The target, an HPr domain-containing protein from Candidatus Pacearchaeota: MSNNFYERTVTINDPEGIHERPSGAIALLAREYLGRVELDYEGMTVNAKNDMFVQSLGGLYEHSITVRVSPEHDKAQKTLDKLTELISSEEMTSSSTLLLTANQVLRSN
The starting design, a 94-residue helical minibinder: MSFNDFEDFLDDLDEEDIELLRKVFKRYLKQAKNPQAVRIFIRFFKRFSRYLEKLFPSDEVKELFEKVEKYKDDPEKQHKKFVELLDLLYEKLQ

Predicted complex (target, then binder):
């Protein structure tokens, strides 16, 4: 990892992939962090706070995606944890799953 | 995304964002034979169609998109129109 970046690679486990609803949820979580939040997928890096560009990645089921958060800060690790837990969820688009996943991530230390 | 969020979003695109869109369309050209990629692109275009219509005010774009949807059961014709649509969108971003 280069200076001032946290990153983690996860598998997209939702069979529908990263379409419009998960893209919105990802962007909402990314906006909680004041620093830079990026997604890197198949050689493309996008601002994760922009749900149009998150959706434009076209993240497919069972593919890997990397979440990158900068600069280093206590909240950066929590943001990384929340995003990777959401993206690896098997039912990102379920209203119950989105609410429960986001709530559980927000409650973690 | 709400209409208010969409309007605010339009004001935020810069030259780096436009270059990113060019790369996205080029990647979709490479994936044109993958039906899942086509479906994801169609969902993307439908969701952001009003924004994309401001960037690409073209009857040709609308016509090509309609043909891509029309040919969902004819993969060879759909692929041809999908590639034509992506080429046109990429040119319009120049």
């Amino acid at each position: 990892m280069s200076n001032n970046f946290y990153e983690r690679t996860v598998t997209i486990n939702d069979p529908e992939g990263i379409h419009e609803r998960p893209s919105g949820a990802i962007a909402l979580l990314a906006r909680e962090y004041l620093g830079r939040v990026e997604l890197d997928y198949e050689g493309m890096t996008v601002n994760a706070k922009n749900d149009m560009f998150v959706q434009s990645l076209g993240g497919l089921y069972e593919h890997s995606i990397t979440v990158r958060v900068s600069p280093e800060h206590d909240k950066a690790q929590k943001t990384l944890d929340k995003l990777t837990e959401l993206i690896s969820s098997e039912e990102m688009t379920s209203s119950s799953t989105l609410l429960l996943t986001a709530n559980q991530v927000l409650r973690s230390n | 995304m709400s209409f208010n969020d969409f309007e605010d979003f339009l004001d935020d695109l810069d030259e780096e964002d436009i270059e990113l869109l060019r790369k996205v369309f080029k990647r979709y050209l490479k994936q044109a034979k993958n039906p899942q990629a086509v479906r994801i692109f169609i969902r993307f275009f439908k969701r952001f169609s009003r924004y994309l219509e401001k960037l690409f005010p073209s009857d040709e774009v609308k016509e090509l998109f309609e043909k891509v949807e029309k040919y969902k059961d004819d993969p060879e014709k759909q692929h041809k129109k999908f590639v034509e649509l992506l080429d046109l969108l990429y040119e319009k971003l120049q």

HPr domains are best known as phosphate carriers in bacterial sugar uptake. The site on this one combines a greasy patch with a charged rim. Target residues M52, F53 and L57 lie on or beside one helix, with M44 and V46 on neighboring strands and L60 in a loop. Around them sit the acidic residues E16, E20, E42 and D51. The binder covers this surface mainly with its helices 2 and 3. Every structure here is computed, and every verdict on binding comes from a model's score of the predicted interface, not from a measurement.

The starting design is the first reference. Each mutant is compared with the reference of the moment, and a replacement is carried forward only if the mutant takes over that role.

The first mutant is F48E, in helix 3 of the binder. Its predicted binding is weaker, so the reference stays. F48 packs against D51, M52 and Q55 of the target. With E48 the model no longer settles on a trustworthy pose, so there are no new contacts to read. A likely reason is charge: glutamate gives up the aromatic ring and brings a negative group close to the target's own acidic D51.

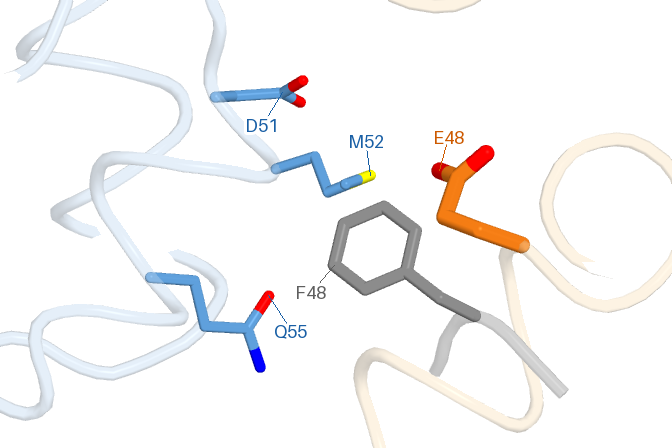
F48E, with the old side chain in gray, the new one in orange and target residues D51, M52 and Q55 in blue. These views use one predicted model apiece and draw its polar contacts as dashes; some don't hold up in repeat predictions, and the text doesn't count them.

Next comes F44L, one helical turn earlier in helix 3. The mutant is predicted to bind worse than the reference and is not kept. F44 lies against M52, Q55 and S56 of the target, and the leucine version gives no reliable pose. Leucine is still nonpolar, so greasiness alone seems not to be enough here; the loss of the flat aromatic ring probably matters.

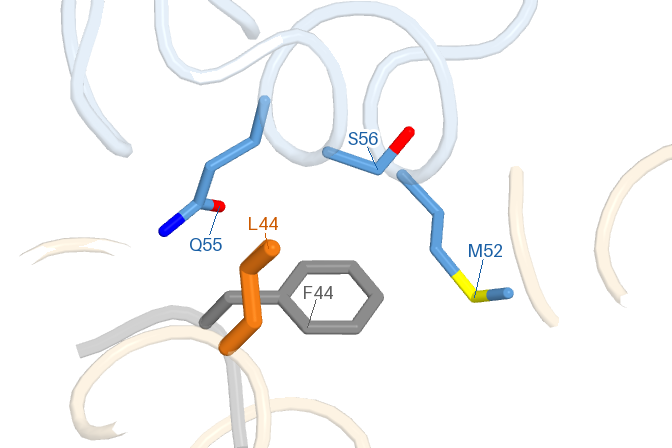
F44L, laid onto the reference's pose, with target residues M52, Q55 and S56.

D17Q changes a residue in helix 2 of the binder. The replacement is predicted to be harmless, neither raising nor lowering the standing of the design, and the reference is unchanged. D17 packs against the target's F53, while Q17 only grazes it, and the binder's L13 and L21 lose their contact with F53 too. Elsewhere, Q36 gains a hydrogen bond to the backbone of Y61, R39 a salt bridge with E16, and R43 a hydrogen bond to H19. These gains may offset the losses, which would fit a level result.

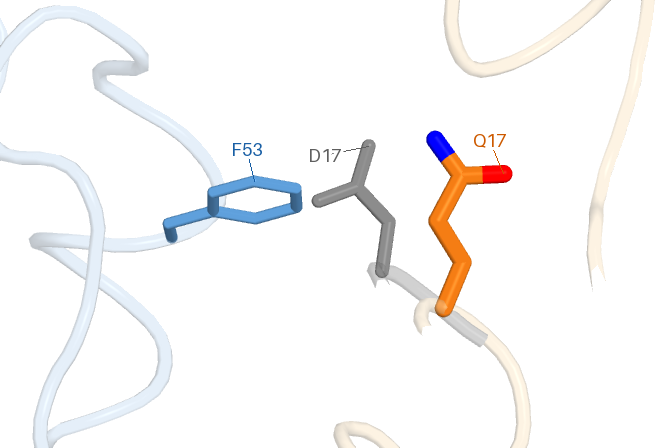
D17Q beside target residue F53.

Y28E, also in helix 2, underperforms the reference in silico by a wide margin and is dropped. The side chain of Y28 makes a hydrogen bond to the backbone of the target's S56. No dependable pose emerges with E28, so the fate of that bond cannot be read directly. Glutamate is smaller, charged and has no aromatic ring, which makes it a poor stand-in for tyrosine if the ring helps hold this position.

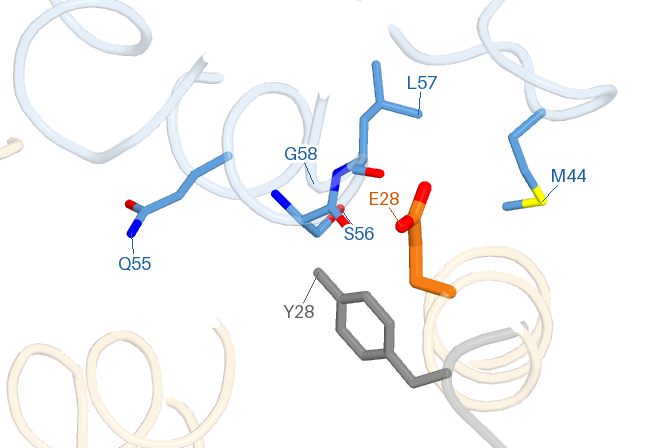
Y28E, laid onto the reference's pose, with target residues M44, Q55, S56, L57 and G58.

N34L sits in the loop between helices 2 and 3. Here the replacement is predicted to be very harmful, and the reference stands. N34 makes only slight contact with the target's L60, so a leucine might look like an easy way to add nonpolar contact. Instead the model loses confidence in the pose altogether. The contacts do not explain so large a drop; one possibility is that the loop itself tolerates a polar asparagine better than a greasy side chain.

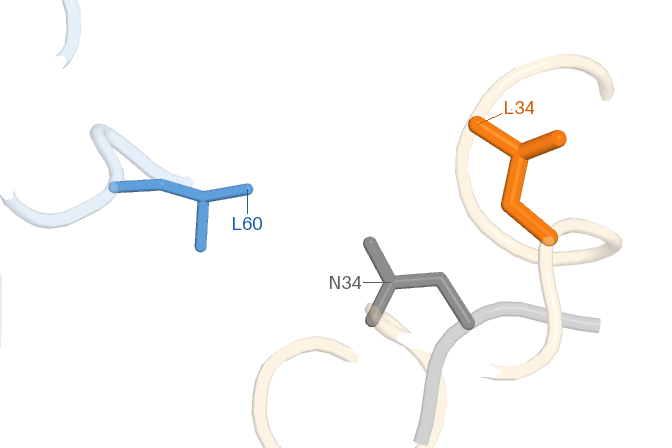
N34L, laid onto the reference's pose, with target residue L60.

Y51A, near the end of the interface in helix 3, is predicted to bind about as well as the reference, which therefore remains. Y51 packs against the target's M52. A51 is too short to keep a steady contact with the target, but F9 in the binder's helix 1 now packs against F53. The ring of Y51 seems to contribute little that the rest of the interface cannot do without.

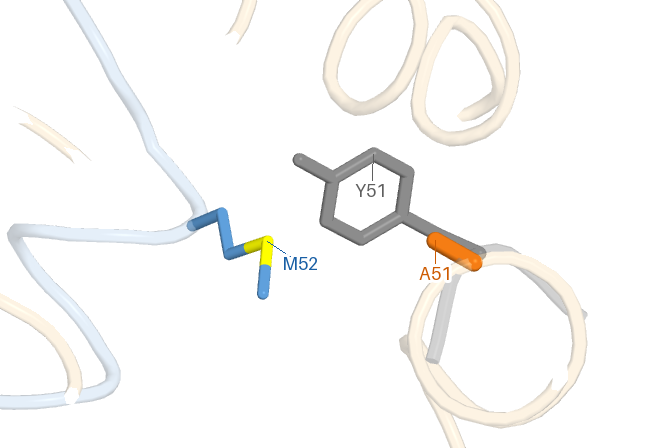
Y51A beside target residue M52.

R47K keeps a positive charge in helix 3, yet its predicted binding is weaker, and it is set aside. R47 does several jobs at once: it forms a salt bridge with D51, a hydrogen bond to Q55 and another to the backbone of E20, and it packs against E20 as well. K47 leaves the model without a firm pose. Lysine matches the charge but has fewer hydrogen-bonding groups than arginine, so it probably cannot serve all these partners together.

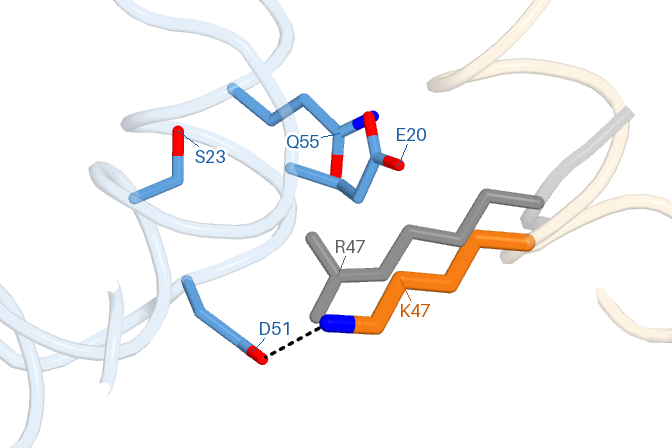
R47K with target residues E20, S23, D51 and Q55.

L21K puts a charge in the middle of helix 2, and the mutant is predicted to bind far worse than the reference, which is retained. L21 packs against M52 and F53, two of the large nonpolar side chains of the target. With K21, no pose can be trusted. The simplest inference is that a charged group is costly where the neighbors are greasy.

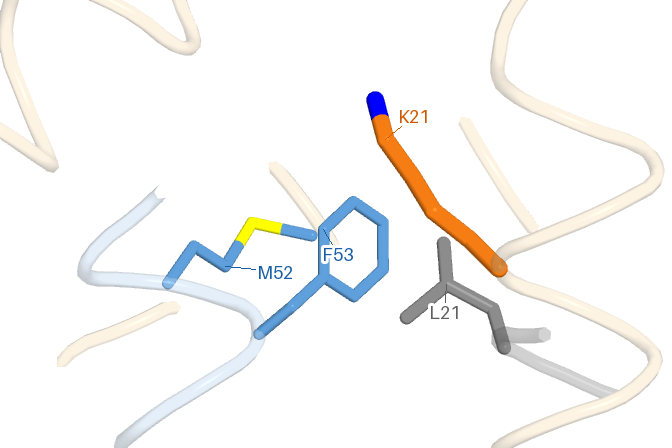
L21K, laid onto the reference's pose, with target residues M52 and F53.

L20Q alters the residue right next door, and this mutant outperforms the reference in silico. It becomes the new reference, so Q20 is carried forward. L20 packs against M44, V46 and F53, whereas Q20 only skims M44, T45 and V46. On contacts alone this looks like a loss, so they do not explain the gain. Perhaps this position is exposed enough for a polar side chain to be more at ease than leucine.

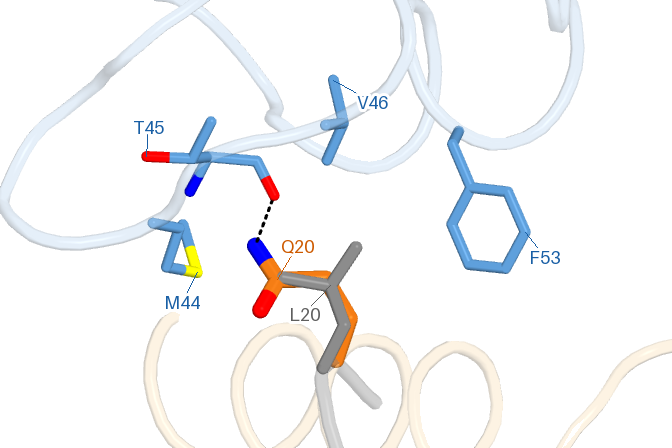
L20Q with target residues M44, T45, V46 and F53.

I40M, built on that reference, swaps one nonpolar side chain for another in helix 3. The replacement is predicted to be helpful, and M40 joins Q20 in the new reference. I40 packs against the target's G58; M40 reaches I18 as well. At the same time the binder's R27 trades its salt bridge with E42 for a hydrogen bond to the backbone of Y41. The added contact with a second loop residue may account for the improvement, though the shift at R27 leaves some doubt.

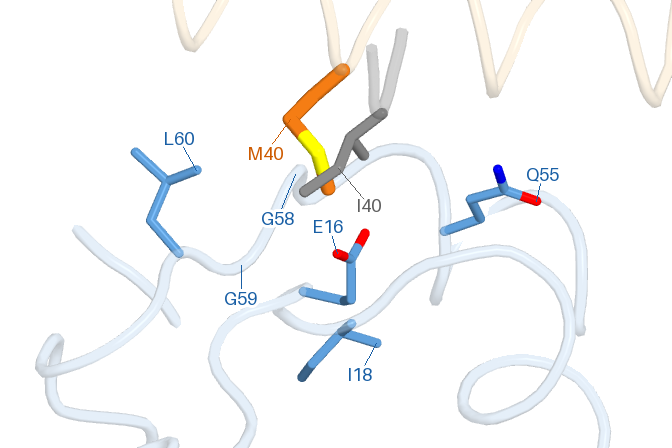
I40M with target residues E16, I18, Q55, G58, G59 and L60.

D5S lies in a loop near the start of the binder. Predicted binding is unchanged, and the reference stays. Neither D5 nor S5 makes a steady contact with the target, so a replacement here has little direct influence on the interface.

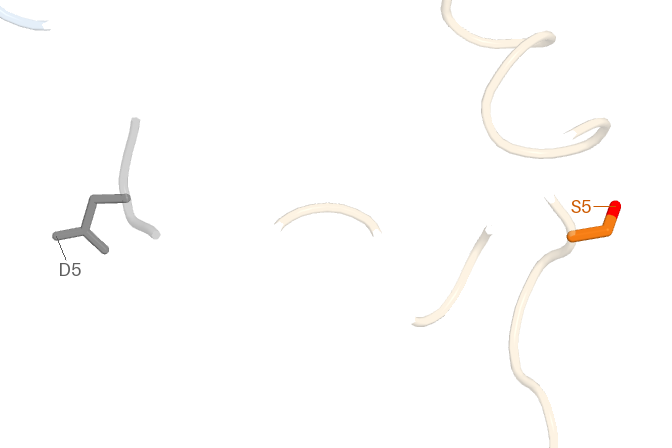
D5S, with the old binder laid onto the new pose and no target residue close enough to be drawn.

F44Y returns to the phenylalanine in helix 3, this time keeping the ring and adding a hydroxyl. The mutant is predicted to be far worse than the reference and is not adopted. F44 still packs against M52, Q55 and S56, and Y44 yields no convincing pose. Taken with F44L, this suggests that the position wants a ring without an extra polar group, which may be hard to fit in this packed spot.

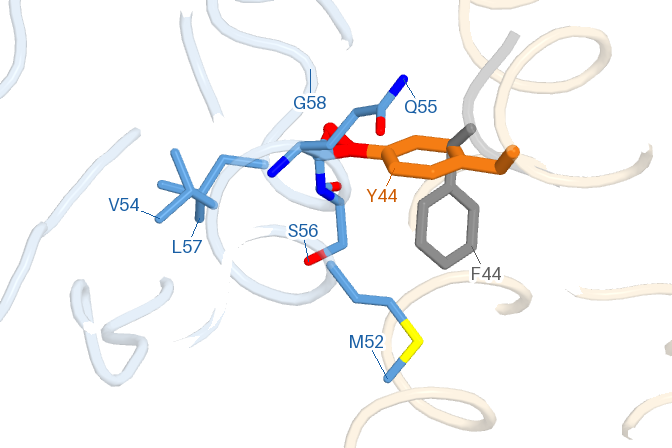
F44Y with target residues M52, V54, Q55, S56, L57 and G58.

Y51S revisits the tyrosine near the end of the interface. In silico it neither outperforms nor underperforms the reference, so Y51 is kept. The contact with M52 disappears, and S51 finds no steady partner on the target. Alanine gave the same verdict, so a small side chain, polar or not, appears acceptable here.

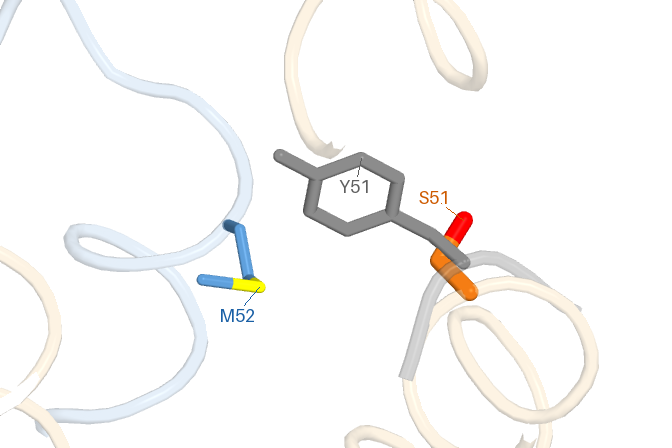
Y51S beside target residue M52.

M40L tests a third nonpolar side chain at position 40. The replacement is predicted to be harmless but no better, and the reference holds on to M40. M40 packs against I18 and G58; L40 packs against H19 and G58. R27 recovers its salt bridge with E42 and gives up its hydrogen bond to the backbone of Y41, while K23 now packs against M44. Both side chains touch G58 and one more loop residue, which fits their similar standing.

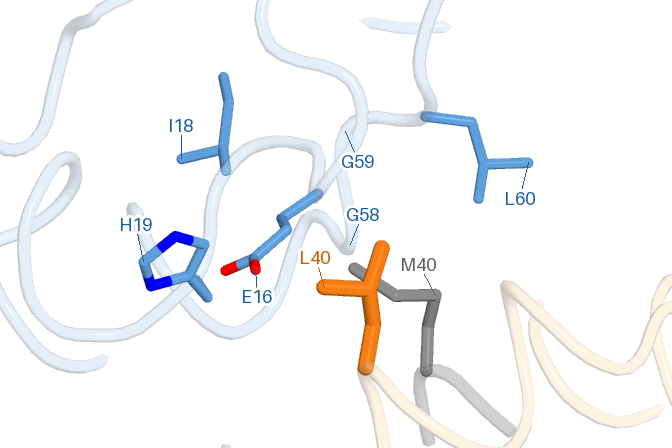
M40L with target residues E16, I18, H19, G58, G59 and L60.

A37K exchanges a small side chain in helix 3 for a long, positively charged one. Predicted binding is much stronger, and K37 enters the reference alongside Q20 and M40. A37 has no steady contact with the target. K37 forms a salt bridge with E42 and packs against L60. Nearby, R27 exchanges its hydrogen bond to the backbone of Y41 for one to the backbone of S56 and packs against L57, and Y28 packs against S56. Opposite charges meeting at E42 are the likeliest source of the gain, perhaps helped by these adjustments.

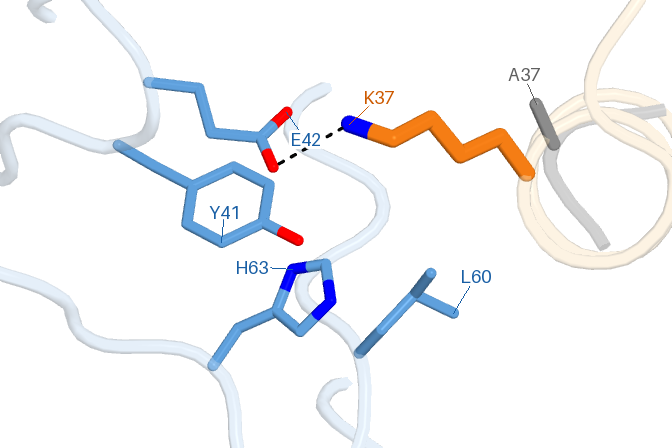
A37K with target residues Y41, E42, L60 and H63.

L52A trims a leucine in helix 3, and the mutant is predicted to bind worse; the reference is unchanged. Position 52 has no steady contact with the target before or after. The effect shows up next door instead, where R47 loses its hydrogen bond to the backbone of E20 and F48 no longer packs against Q55. L52 may therefore help indirectly, its bulk supporting the helix that presents those two residues.

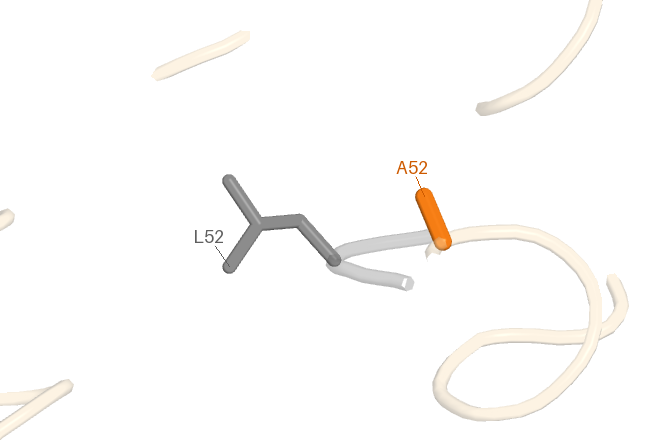
L52A, with no target residue close enough to be drawn.

Q36K adds a positive charge at the start of helix 3. The mutant is predicted to bind no better and no worse than the reference, so Q36 remains. Both Q36 and K36 pack against L60. The new charge finds no acidic partner among the contacts, which may be why it brings no advantage.

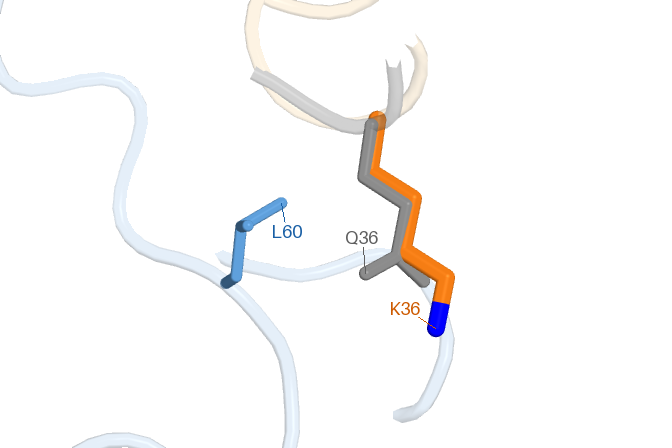
Q36K beside target residue L60.

The best design overall is therefore the starting binder with L20Q + I40M + A37K, and its predicted binding is far stronger than the starting design's: MSFNDFEDFLDDLDEEDIEQLRKVFKRYLKQAKNPQKVRMFIRFFKRFSRYLEKLFPSDEVKELFEKVEKYKDDPEKQHKKFVELLDLLYEKLQ

Its interface is modelled with confidence. K37 holds its salt bridge with E42, M40 packs against H19, G58 and L60, and Q20 forms a hydrogen bond to the backbone of T45 while packing against F53. R43 also makes a salt bridge with E20.

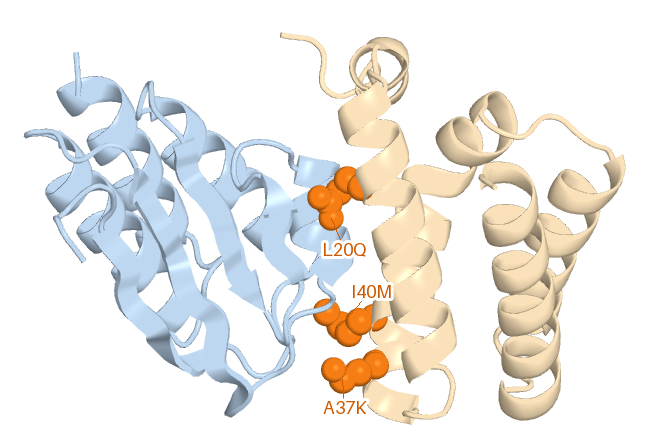
The whole final complex, with the target in pale blue, the binder in pale orange and the side chains that differ from the start as orange spheres.

What does this target want from a binder? The predictions favor a nonpolar core ringed by well-placed positive charge. At the core, position 44 needs phenylalanine, since both leucine and tyrosine fall short, and position 21 favors leucine over a charged lysine against M52 and F53. Phenylalanine at 48 and tyrosine at 28 are each preferred to glutamate, the only alternative tried. Around the rim, arginine at 47 serves E20, D51 and Q55 in a way that lysine does not appear to match, and lysine at 37 pairs with E42. The target's acidic residues reward a positive side chain that reaches them, but charge without a partner, as at position 36, gains nothing.

Position 40 suits an unbranched or flexible nonpolar side chain facing the loop around G58, with methionine and leucine about equal. Position 20 favors glutamine over leucine, for reasons the contacts leave open. Positions 5, 17 and 51 accept the changes tried and look like places to adjust other properties. The things to avoid are acidic groups near D51, charges buried against M52 and F53, a leucine in the loop at 34, and the loss of L52, which touches nothing on the target yet seems to support the residues that do.